# Editing a minibinder against the T6SS immunity protein Tdi1 C-terminal domain-containing protein from Micromonosporaceae

Target: MELTKTFTEEQYAAALASWSWLDLHGKTPRFTSLFGDVFLEAEDGTWWQLNTFEGELFQEWPDTATLAAVLNTEDGQDQFLLGGLAMAAFHRRRLRLGGDDIYAWAPPPIVTDSFSVDEIAVFGFVAVVSTAGQFHQQIRAGAWDHGHRDGSGPVDGEAGPYGV

Starting binder: NSFLELAAELVKVLKDDDSSSSSTITRAFKKAIKLAELLIEDAIDAIDDDDEEEKEEVRRKGKDVAYEMINFALLEDYLYRRRRRR

A model of the two together, with the target as the first chain:
């Protein structure tokens, strides 16, 4: 099963427009997980991941050789491409992706705290990723607008598909 | 036009669901998506039968617009509930 997709320059520009509050300058999108995470190559050869569920931009690998070594392993595919969930969506749920489509949780996990296979659906890449950027931008503004910043503020409940 | 009407209907459906549980939010979302699909087919029925390319474009674009509008309504409700939870 192919675990990555590539979209047109126009599709990436439209999808990433709502993520302009992150440092995307000098980083070129090269491929995307089936769940909408975007992997970008910086001018210095480092590789970055836009994690659309956490709303963060991570520097992941120092070069392409390291990226390839990681993503050619089952553990790397599960960690960065959600390989197990992709297999469940395709085989168990029988969800098929059109050329412009990705898998997305409906409703989004930030609202439900859930990454259930039963909530995976199929939507357009641009719609999903641009909406995620707007969500994270607004939630960060809303978290500050909750009246004060305390230690009990929103926590990243990392029991999802990316972490252990 | 018809997508603006879709947005209004989806917001109305989500507001009528006053539960905050994960399972209730999921049911409301699925109900809203189903309503959007019906409205898209209704808009397609208004298009001339011999223009299949236009019908398919309406389906594709309509699905993505529905996703965006439903998620905006969810975001507004989510932020509203967090403010009231003081």
């Amino acid at each position: 099963m192919e675990l990555t997709k590539t979209f047109t320059e126009e599709q990436y520009a439209a999808a990433l427009a709502s993520w302009s509050w992150l440092d995307l300058h000098g980083k070129t999108p090269r491929f995307t997980s089936l769940f909408g995470d975007v992997f970008l190559e910086a001018e210095d050869g480092t590789w970055w991941q836009l994690n659309t569920f956490e709303g963060e931009l991570f520097q992941e690998w120092p070069d392409t050789a390291t990226l390839a070594a990681v993503l050619n392993t089952e553990d790397g595919q599960d960690q960065f491409l959600l390989g197990g969930l992709a297999m469940a969506a395709f085989h168990r749920r029988r969800l098929r992706l059109g050329g412009d489509d990705i898998y997305a949780w409906a409703p989004p996990p930030i609202v439900t705290d859930s990454f259930s296979v039963d909530e995976i659906a199929v939507f357009g890449f641009v719609a999903v990723v641009s909406t995620a950027g707007q969500f994270h931008q607004q939630i960060r503004a809303g978290a500050w607008d909750h009246g004060h910043r305390d230690g009990s503020g929103p926590v990243d409940g990392e029991a999802g598909p990316y972490g252990v | 036009n018809s997508f603006l009407e879709l947005a209004a209907e989806l917001v109305k459906v989500l507001k009528d669901d006053d539960s905050s549980s994960s399972s209730t939010i999921t049911r409301a979302f699925k109900k809203a998506i189903k309503l959007a699909e019906l409205l898209i087919e209704d808009a397609i029925d208004a298009i001339d039968d011999d223009d299949e390319e236009e019908k398919e474009e309406v389906r594709r674009k309509g699905k993505d617009v529905a996703y965006e509008m439903i998620n905006f309504a969810l975001l507004e409700d989510y932020l509203y509930r967090r403010r009231r939870r003081r």

Every structure and outcome here is computed, with nothing measured in a lab.

## Round 1: Phe29→Leu, Glu68→Ile, Leu75→Tyr

Binder Phe29 (helix 2) rests on target Ala106 and Pro107. On binder helix 3, Glu68 meets target Ala127, and Leu75 meets target Phe135, Gln138 and Ile139. What does replacing all three do?

Prediction: The design ranks far lower, and the start remains the baseline. No reliable binding arrangement emerges, so the cause cannot be traced.

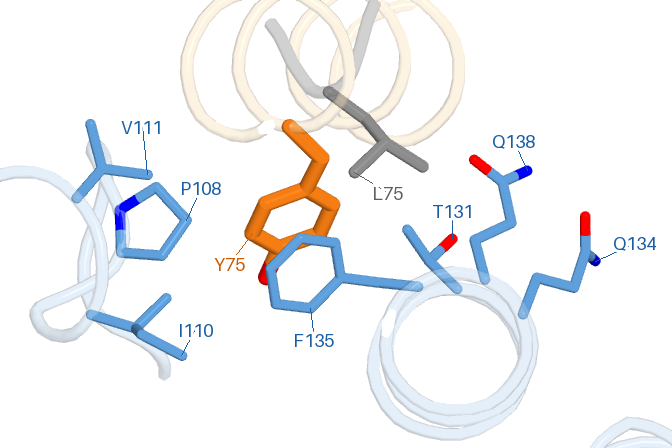
Leu75→Tyr near target Val111 and Phe135, with the old side chain gray, the new one orange and target residues blue. In every panel, a dashed line is a polar contact in that particular model; the text counts only contacts that most of the models share.

## Round 2: Leu75→Phe, Arg86→Gln

Leu75 lies against target Phe135, Gln138 and Ile139, while the binder's terminal Arg86 grazes target His146. How do phenylalanine and glutamine compare?

Prediction: The pair is predicted to strengthen binding and becomes the baseline. Phe75 spans target Pro108, Val111 and Phe135, whereas Gln86 has no lasting contact. The ring plausibly fills this nonpolar patch better, though neither edit is tested alone.

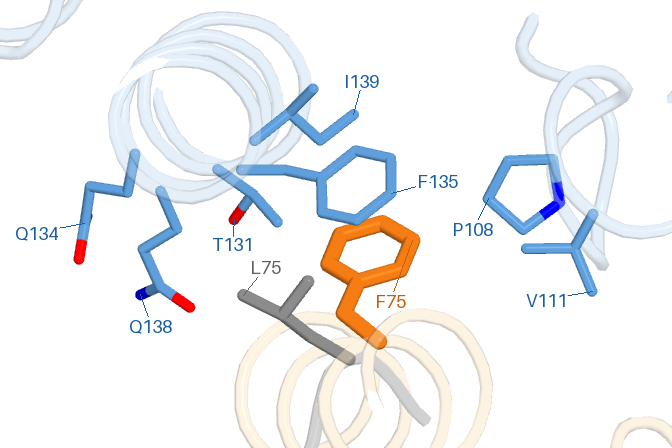
Leu75→Phe among target Pro108, Val111 and Phe135.

## Round 3: Phe29→Tyr

Phe29 covers target Ala106 and Pro107. What does adding a hydroxyl change?

Prediction: This single edit ranks higher and is kept. Tyr29 touches the same residues, so the contacts leave the gain unexplained.

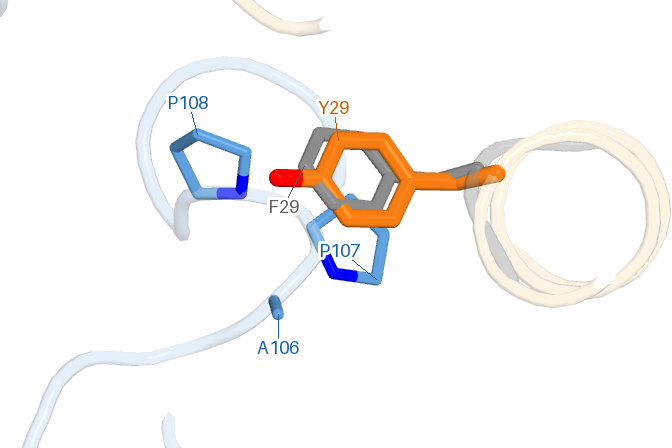
Phe29→Tyr beside target Ala106, Pro107 and Pro108.

## Round 4: Lys30→Leu, Phe75→Leu

Lys30 (helix 2) brushes target Ala106 and Asp118; Phe75 contacts target Pro108, Val111, Thr131 and Phe135. How do two leucines fare?

Prediction: They are predicted to weaken binding, so the baseline stands. Leu30 makes no steady contact, and Leu75 reaches only target Phe135 and Gln138, probably covering the patch less well than a ring.

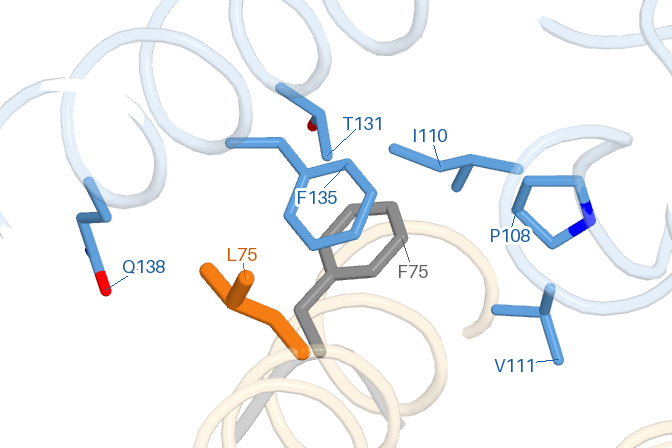
Phe75→Leu near target Pro108, Phe135 and Gln138.

## Round 5: Ile33→Met, Asp64→Asn, Glu68→Val

Ile33 (helix 2) touches target Phe123. On helix 3, Asp64 hydrogen-bonds to the backbone of target Gly124, and both it and Glu68 touch target Ala127. What follows from these edits?

Prediction: Together they are predicted to stabilize the complex, and all carry forward. Each position keeps its partners. Shedding two negative charges may suit this uncharged surface, but the credit cannot be divided.

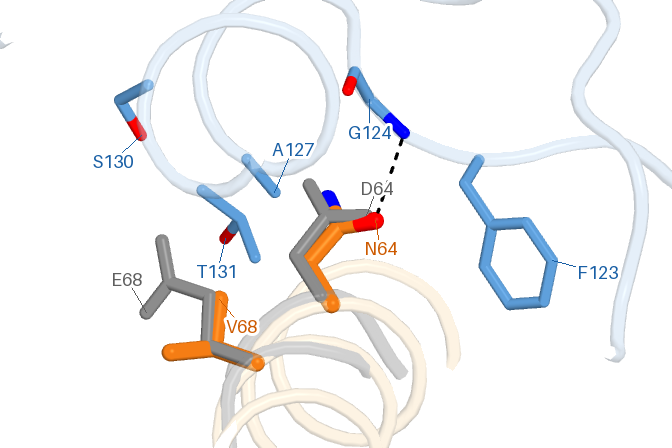
Asp64→Asn and Glu68→Val beside target Gly124 and Ala127.

## Round 6: Tyr29→Arg, Arg60→Lys

Tyr29 now lies across target Ala106, Pro107 and Pro108, and binder Arg60 forms a salt bridge with target Asp100. What happens with arginine and lysine in their places?

Prediction: The design ranks far lower, lacks a dependable docking arrangement and is dropped. Lysine preserves the charge at 60, so the likelier cause is trading the ring at 29 for a charge beside nonpolar residues.

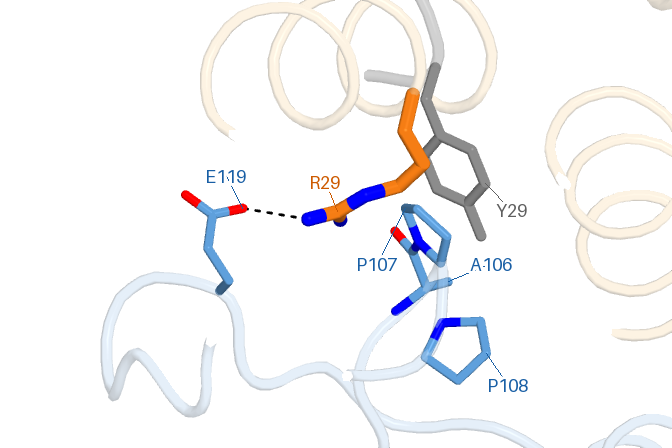
Tyr29→Arg near target Ala106, Pro107 and Pro108.

## Round 7: Thr26→Phe, Tyr29→Ile, Lys63→Ile

Thr26 (helix 2) touches target Pro107, and Tyr29 covers target Ala106 through Pro108. Lys63 (helix 3) contacts target Phe123 and hydrogen-bonds to the backbone of target Val122. What do three hydrophobic replacements do?

Prediction: They are predicted to weaken binding greatly and are discarded. The binder has no trustworthy placement, as in both earlier designs without a ring at 29, though other edits accompany each case.

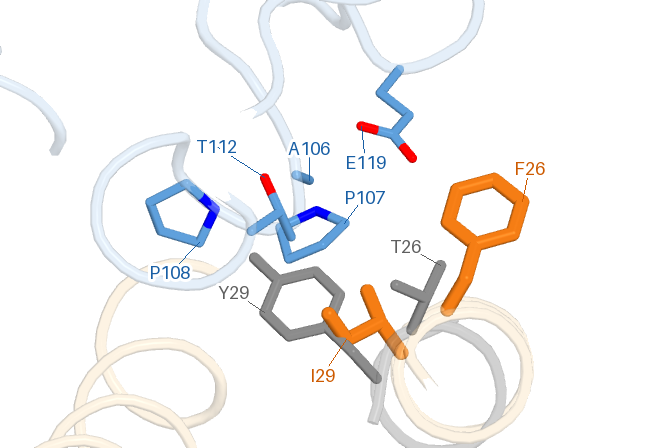
Thr26→Phe and Tyr29→Ile near target Pro107 and Glu119.

## Round 8: Tyr29→Trp, Tyr78→Leu

Tyr29 sits on target Ala106 through Pro108, and Tyr78 (helix 3) on target Val111 and Phe135. What if the first grows and the second shrinks?

Prediction: This ranks lower, leaving the baseline in place. Trp29 retains its partners, but Leu78 only skims target Val111, suggesting that lost packing at 78 contributes.

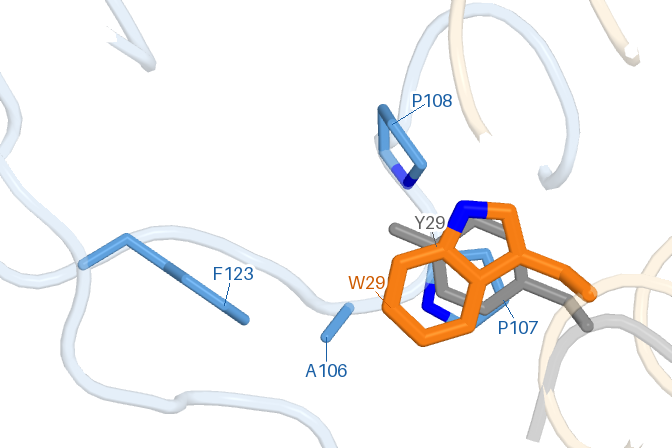
Tyr29→Trp against target Ala106, Pro107 and Pro108.

## Round 9: Phe72→Gln, Tyr80→Glu

On helix 3, Phe72 only grazes target Gln134, and Tyr80 has no regular target contact. How do polar replacements fare?

Prediction: The pair is predicted to stabilize the complex and joins the baseline. Gln72 hydrogen-bonds to target Gln134, while Glu80 stays out of the interface. Matching amide with amide is a plausible reason, although new contacts also appear elsewhere.

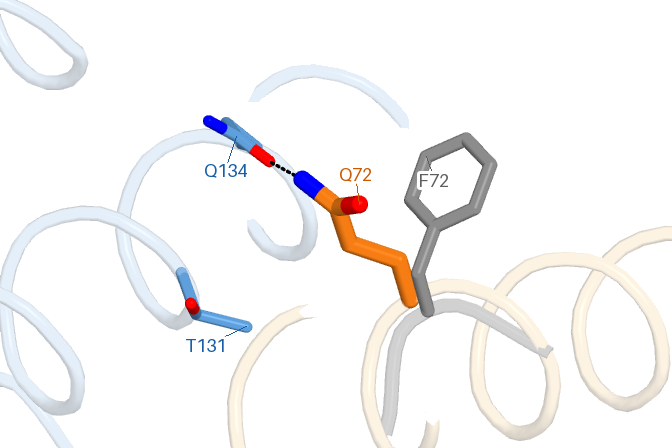
Phe72→Gln beside target Thr131 and Gln134.

## Round 10: Ser22→Asn, Lys30→Arg, Leu79→Met

Ser22 (helix 2) hydrogen-bonds to the backbone of target Val111. Lys30 touches target Pro107 and pairs with target Glu119, while Leu79 (helix 3) contacts target Phe135, Gln138 and Ile139. Do similar side chains change anything?

Prediction: The ranking is essentially unchanged, and the baseline stays. Asn22 and Arg30 bond to the target backbone at Thr112 and Asp118 respectively, and Met79 keeps only target Ile139. Gains and losses may cancel.

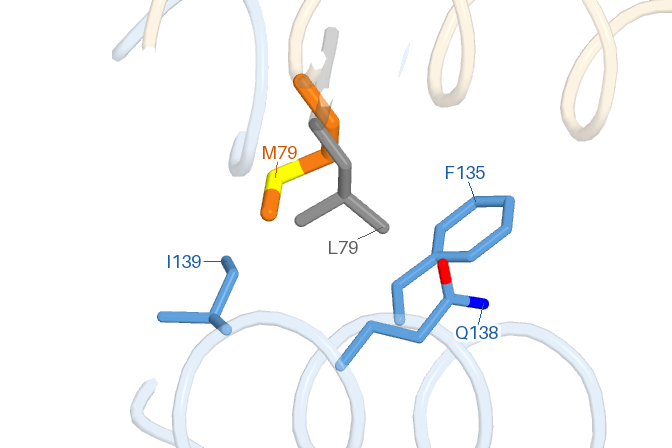
Leu79→Met near target Phe135, Gln138 and Ile139.

## Round 11: Leu79→Lys, Gln86→Phe

Leu79 nestles against target Phe135, Gln138 and Ile139, and Gln86 now touches target His146. What do a charge and a ring bring?

Prediction: They are predicted to destabilize the complex and are not kept. Phe86 still meets target His146, but Lys79 retains only target Gln138. A charge probably suits the two nonpolar neighbors poorly.

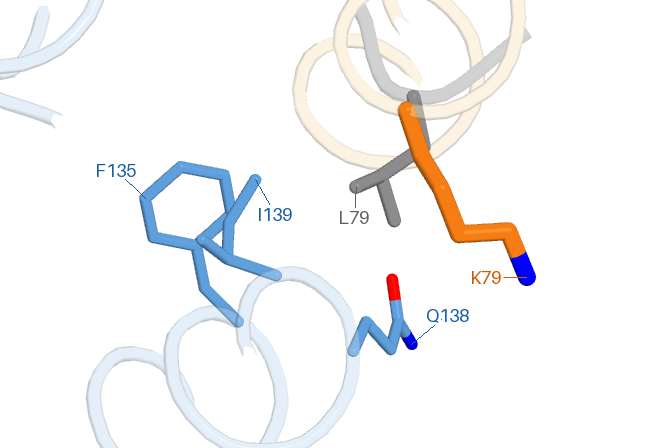
Leu79→Lys near target Phe135, Gln138 and Ile139.

## Round 12: Ser22→Tyr, Arg60→Gly, Val68→Gln

Ser22 bonds to the backbone of target Val111, Arg60 pairs with target Asp100, and Val68 touches target Ala127. What is the net effect of replacing them?

Prediction: The design ranks about level, so the baseline holds. Tyr22 contacts target Thr112 and Ser114 and hydrogen-bonds to target Glu119; Gln68 still meets target Ala127. Gly60 loses the salt bridge, which is apparently dispensable or compensated.

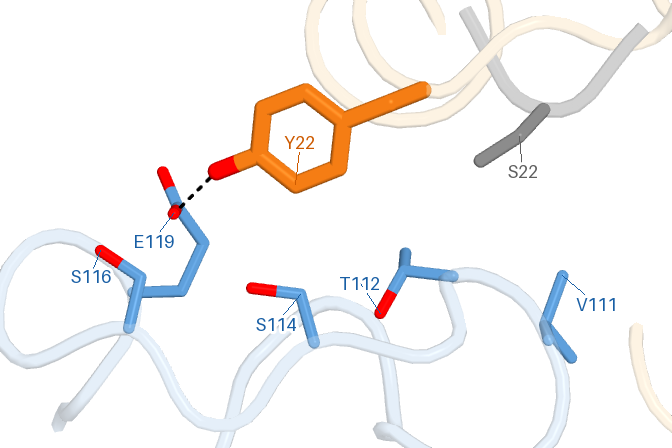
Ser22→Tyr near target Thr112, Ser114 and Glu119.

## Round 13: Tyr67→Trp, Phe75→Leu

Tyr67 (helix 3) lies on target Phe123, Ala127 and Val128; Phe75 contacts target Pro108, Ile110, Thr131 and Phe135. How does shifting bulk between them play out?

Prediction: Binding is predicted to weaken, and both edits are dropped. Trp67 adds target Ala104, Trp105 and Ala106, but Leu75 keeps only target Phe135. As in round 4, losing the ring at 75 may be the cost.

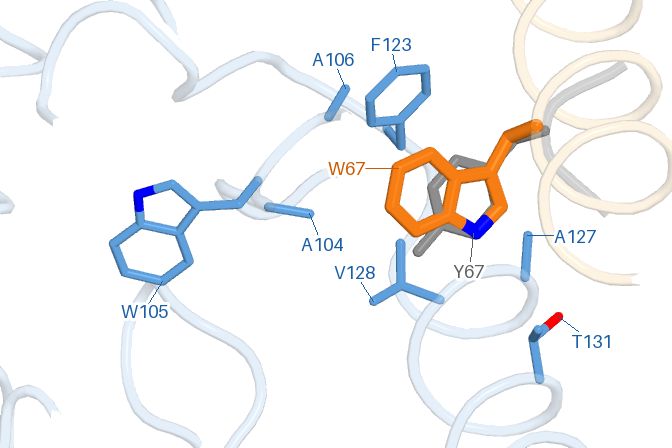
Tyr67→Trp among target Trp105, Phe123 and Val128.

## Round 14: Gln72→Ser, Leu74→Tyr

Gln72 hydrogen-bonds to target Gln134, and Leu74 (helix 3) touches target Pro108 and Val111. What comes of two hydroxyl-bearing replacements?

Prediction: The design ranks lower and is set aside. Ser72 loses the bond, presumably being too short, and Tyr74 makes only glancing contact with target Val111. Either could matter.

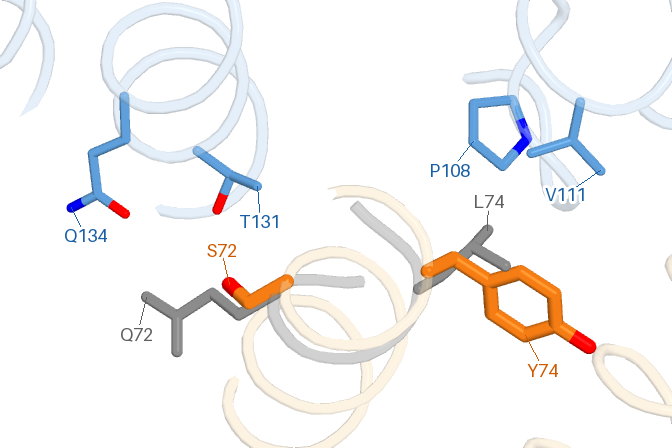
Leu74→Tyr and Gln72→Ser near target Val111 and Gln134.

## Round 15: Ala7→Gly, Lys63→Leu, Asn71→Ser

Ala7 (helix 1) lies outside the interface. Lys63 contacts target Phe123 and bonds to the backbone of target Val122, while Asn71 (helix 3) skims target Pro108 and Thr131. What do smaller residues do?

Prediction: The trio ranks higher and becomes the baseline. The binder shifts, and Ser71 settles against target Pro108 and Phe135. Gly7 stays clear, Leu63 only brushes target Phe123, and binder Ser22 and Lys30 lose their polar bonds. Serine may let helix 3 seat better, but its effect is not isolated.

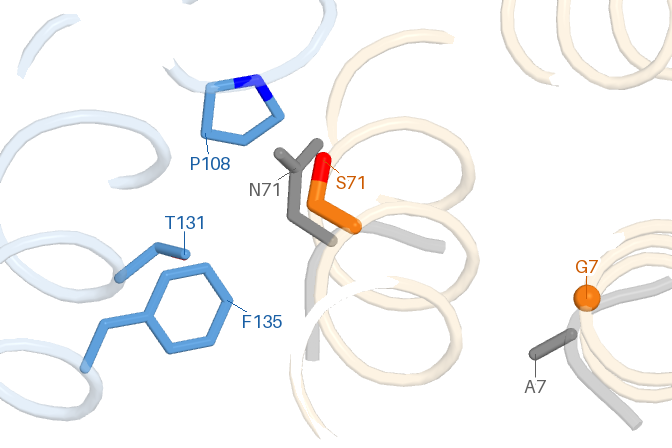
Asn71→Ser beside target Pro108, Thr131 and Phe135.

## Round 16: Tyr67→Ala, Gln86→Arg

Tyr67 contacts target Phe123, Val128 and Thr131, and Gln86 hydrogen-bonds to target His146. How do alanine and arginine compare?

Prediction: They are predicted to destabilize the complex, so the baseline stays. Ala67 reaches only target Phe123, and Arg86 sits near the likewise positive target Arg149. Lost packing and repulsion may both contribute.

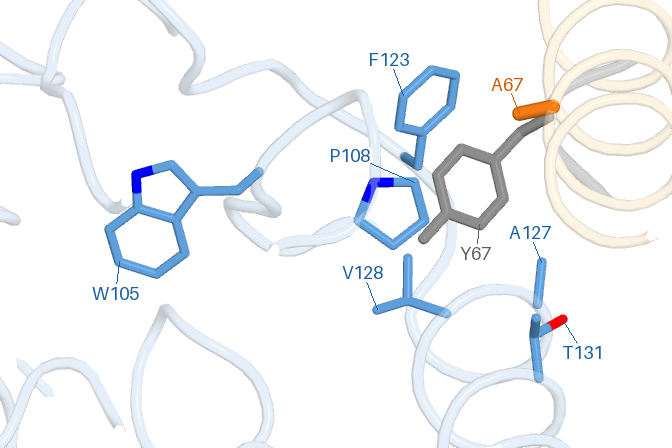
Tyr67→Ala near target Phe123, Val128 and Thr131.

## The final design

The round 15 design is the best overall and ranks far higher than the start, with a confidently modelled interface. It carries the edits from rounds 2, 3, 5, 9 and 15.

Final binder: NSFLELGAELVKVLKDDDSSSSSTITRAYKKAMKLAELLIEDAIDAIDDDDEEEKEEVRRKGLNVAYVMISQALFEDYLERRRRRQ

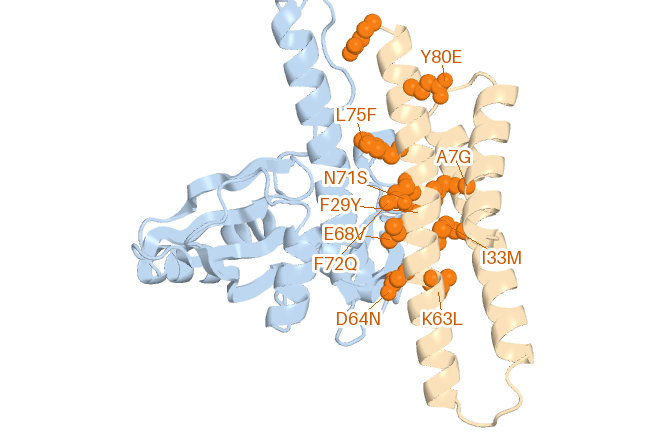
The final complex, with the target pale blue, the binder pale orange and side chains that differ from the start as orange spheres.

## What this target wants

The predictions favor aromatic rings on the target's nonpolar patches: binder Tyr29 on Ala106 through Pro108, Tyr67 on Phe123 and Val128, Phe75 on Ile110, Phe135 and Ile139, and Tyr78 on Val111. Leucine suits binder positions 74 and 79, and a small serine fits at 71.

They also favor neutral amides: binder Asn64 for the backbone of target Gly124, Gln72 for target Gln134, and Gln86 for target His146. Binder positions 22 and 60 appear more tolerant.

The predictions argue against nonaromatic residues at binder position 29, smaller side chains at 67, 72, 75 or 78, and positive charge at 79 or 86. Only Phe29→Tyr is tested alone, so the other preferences are inferences from grouped edits.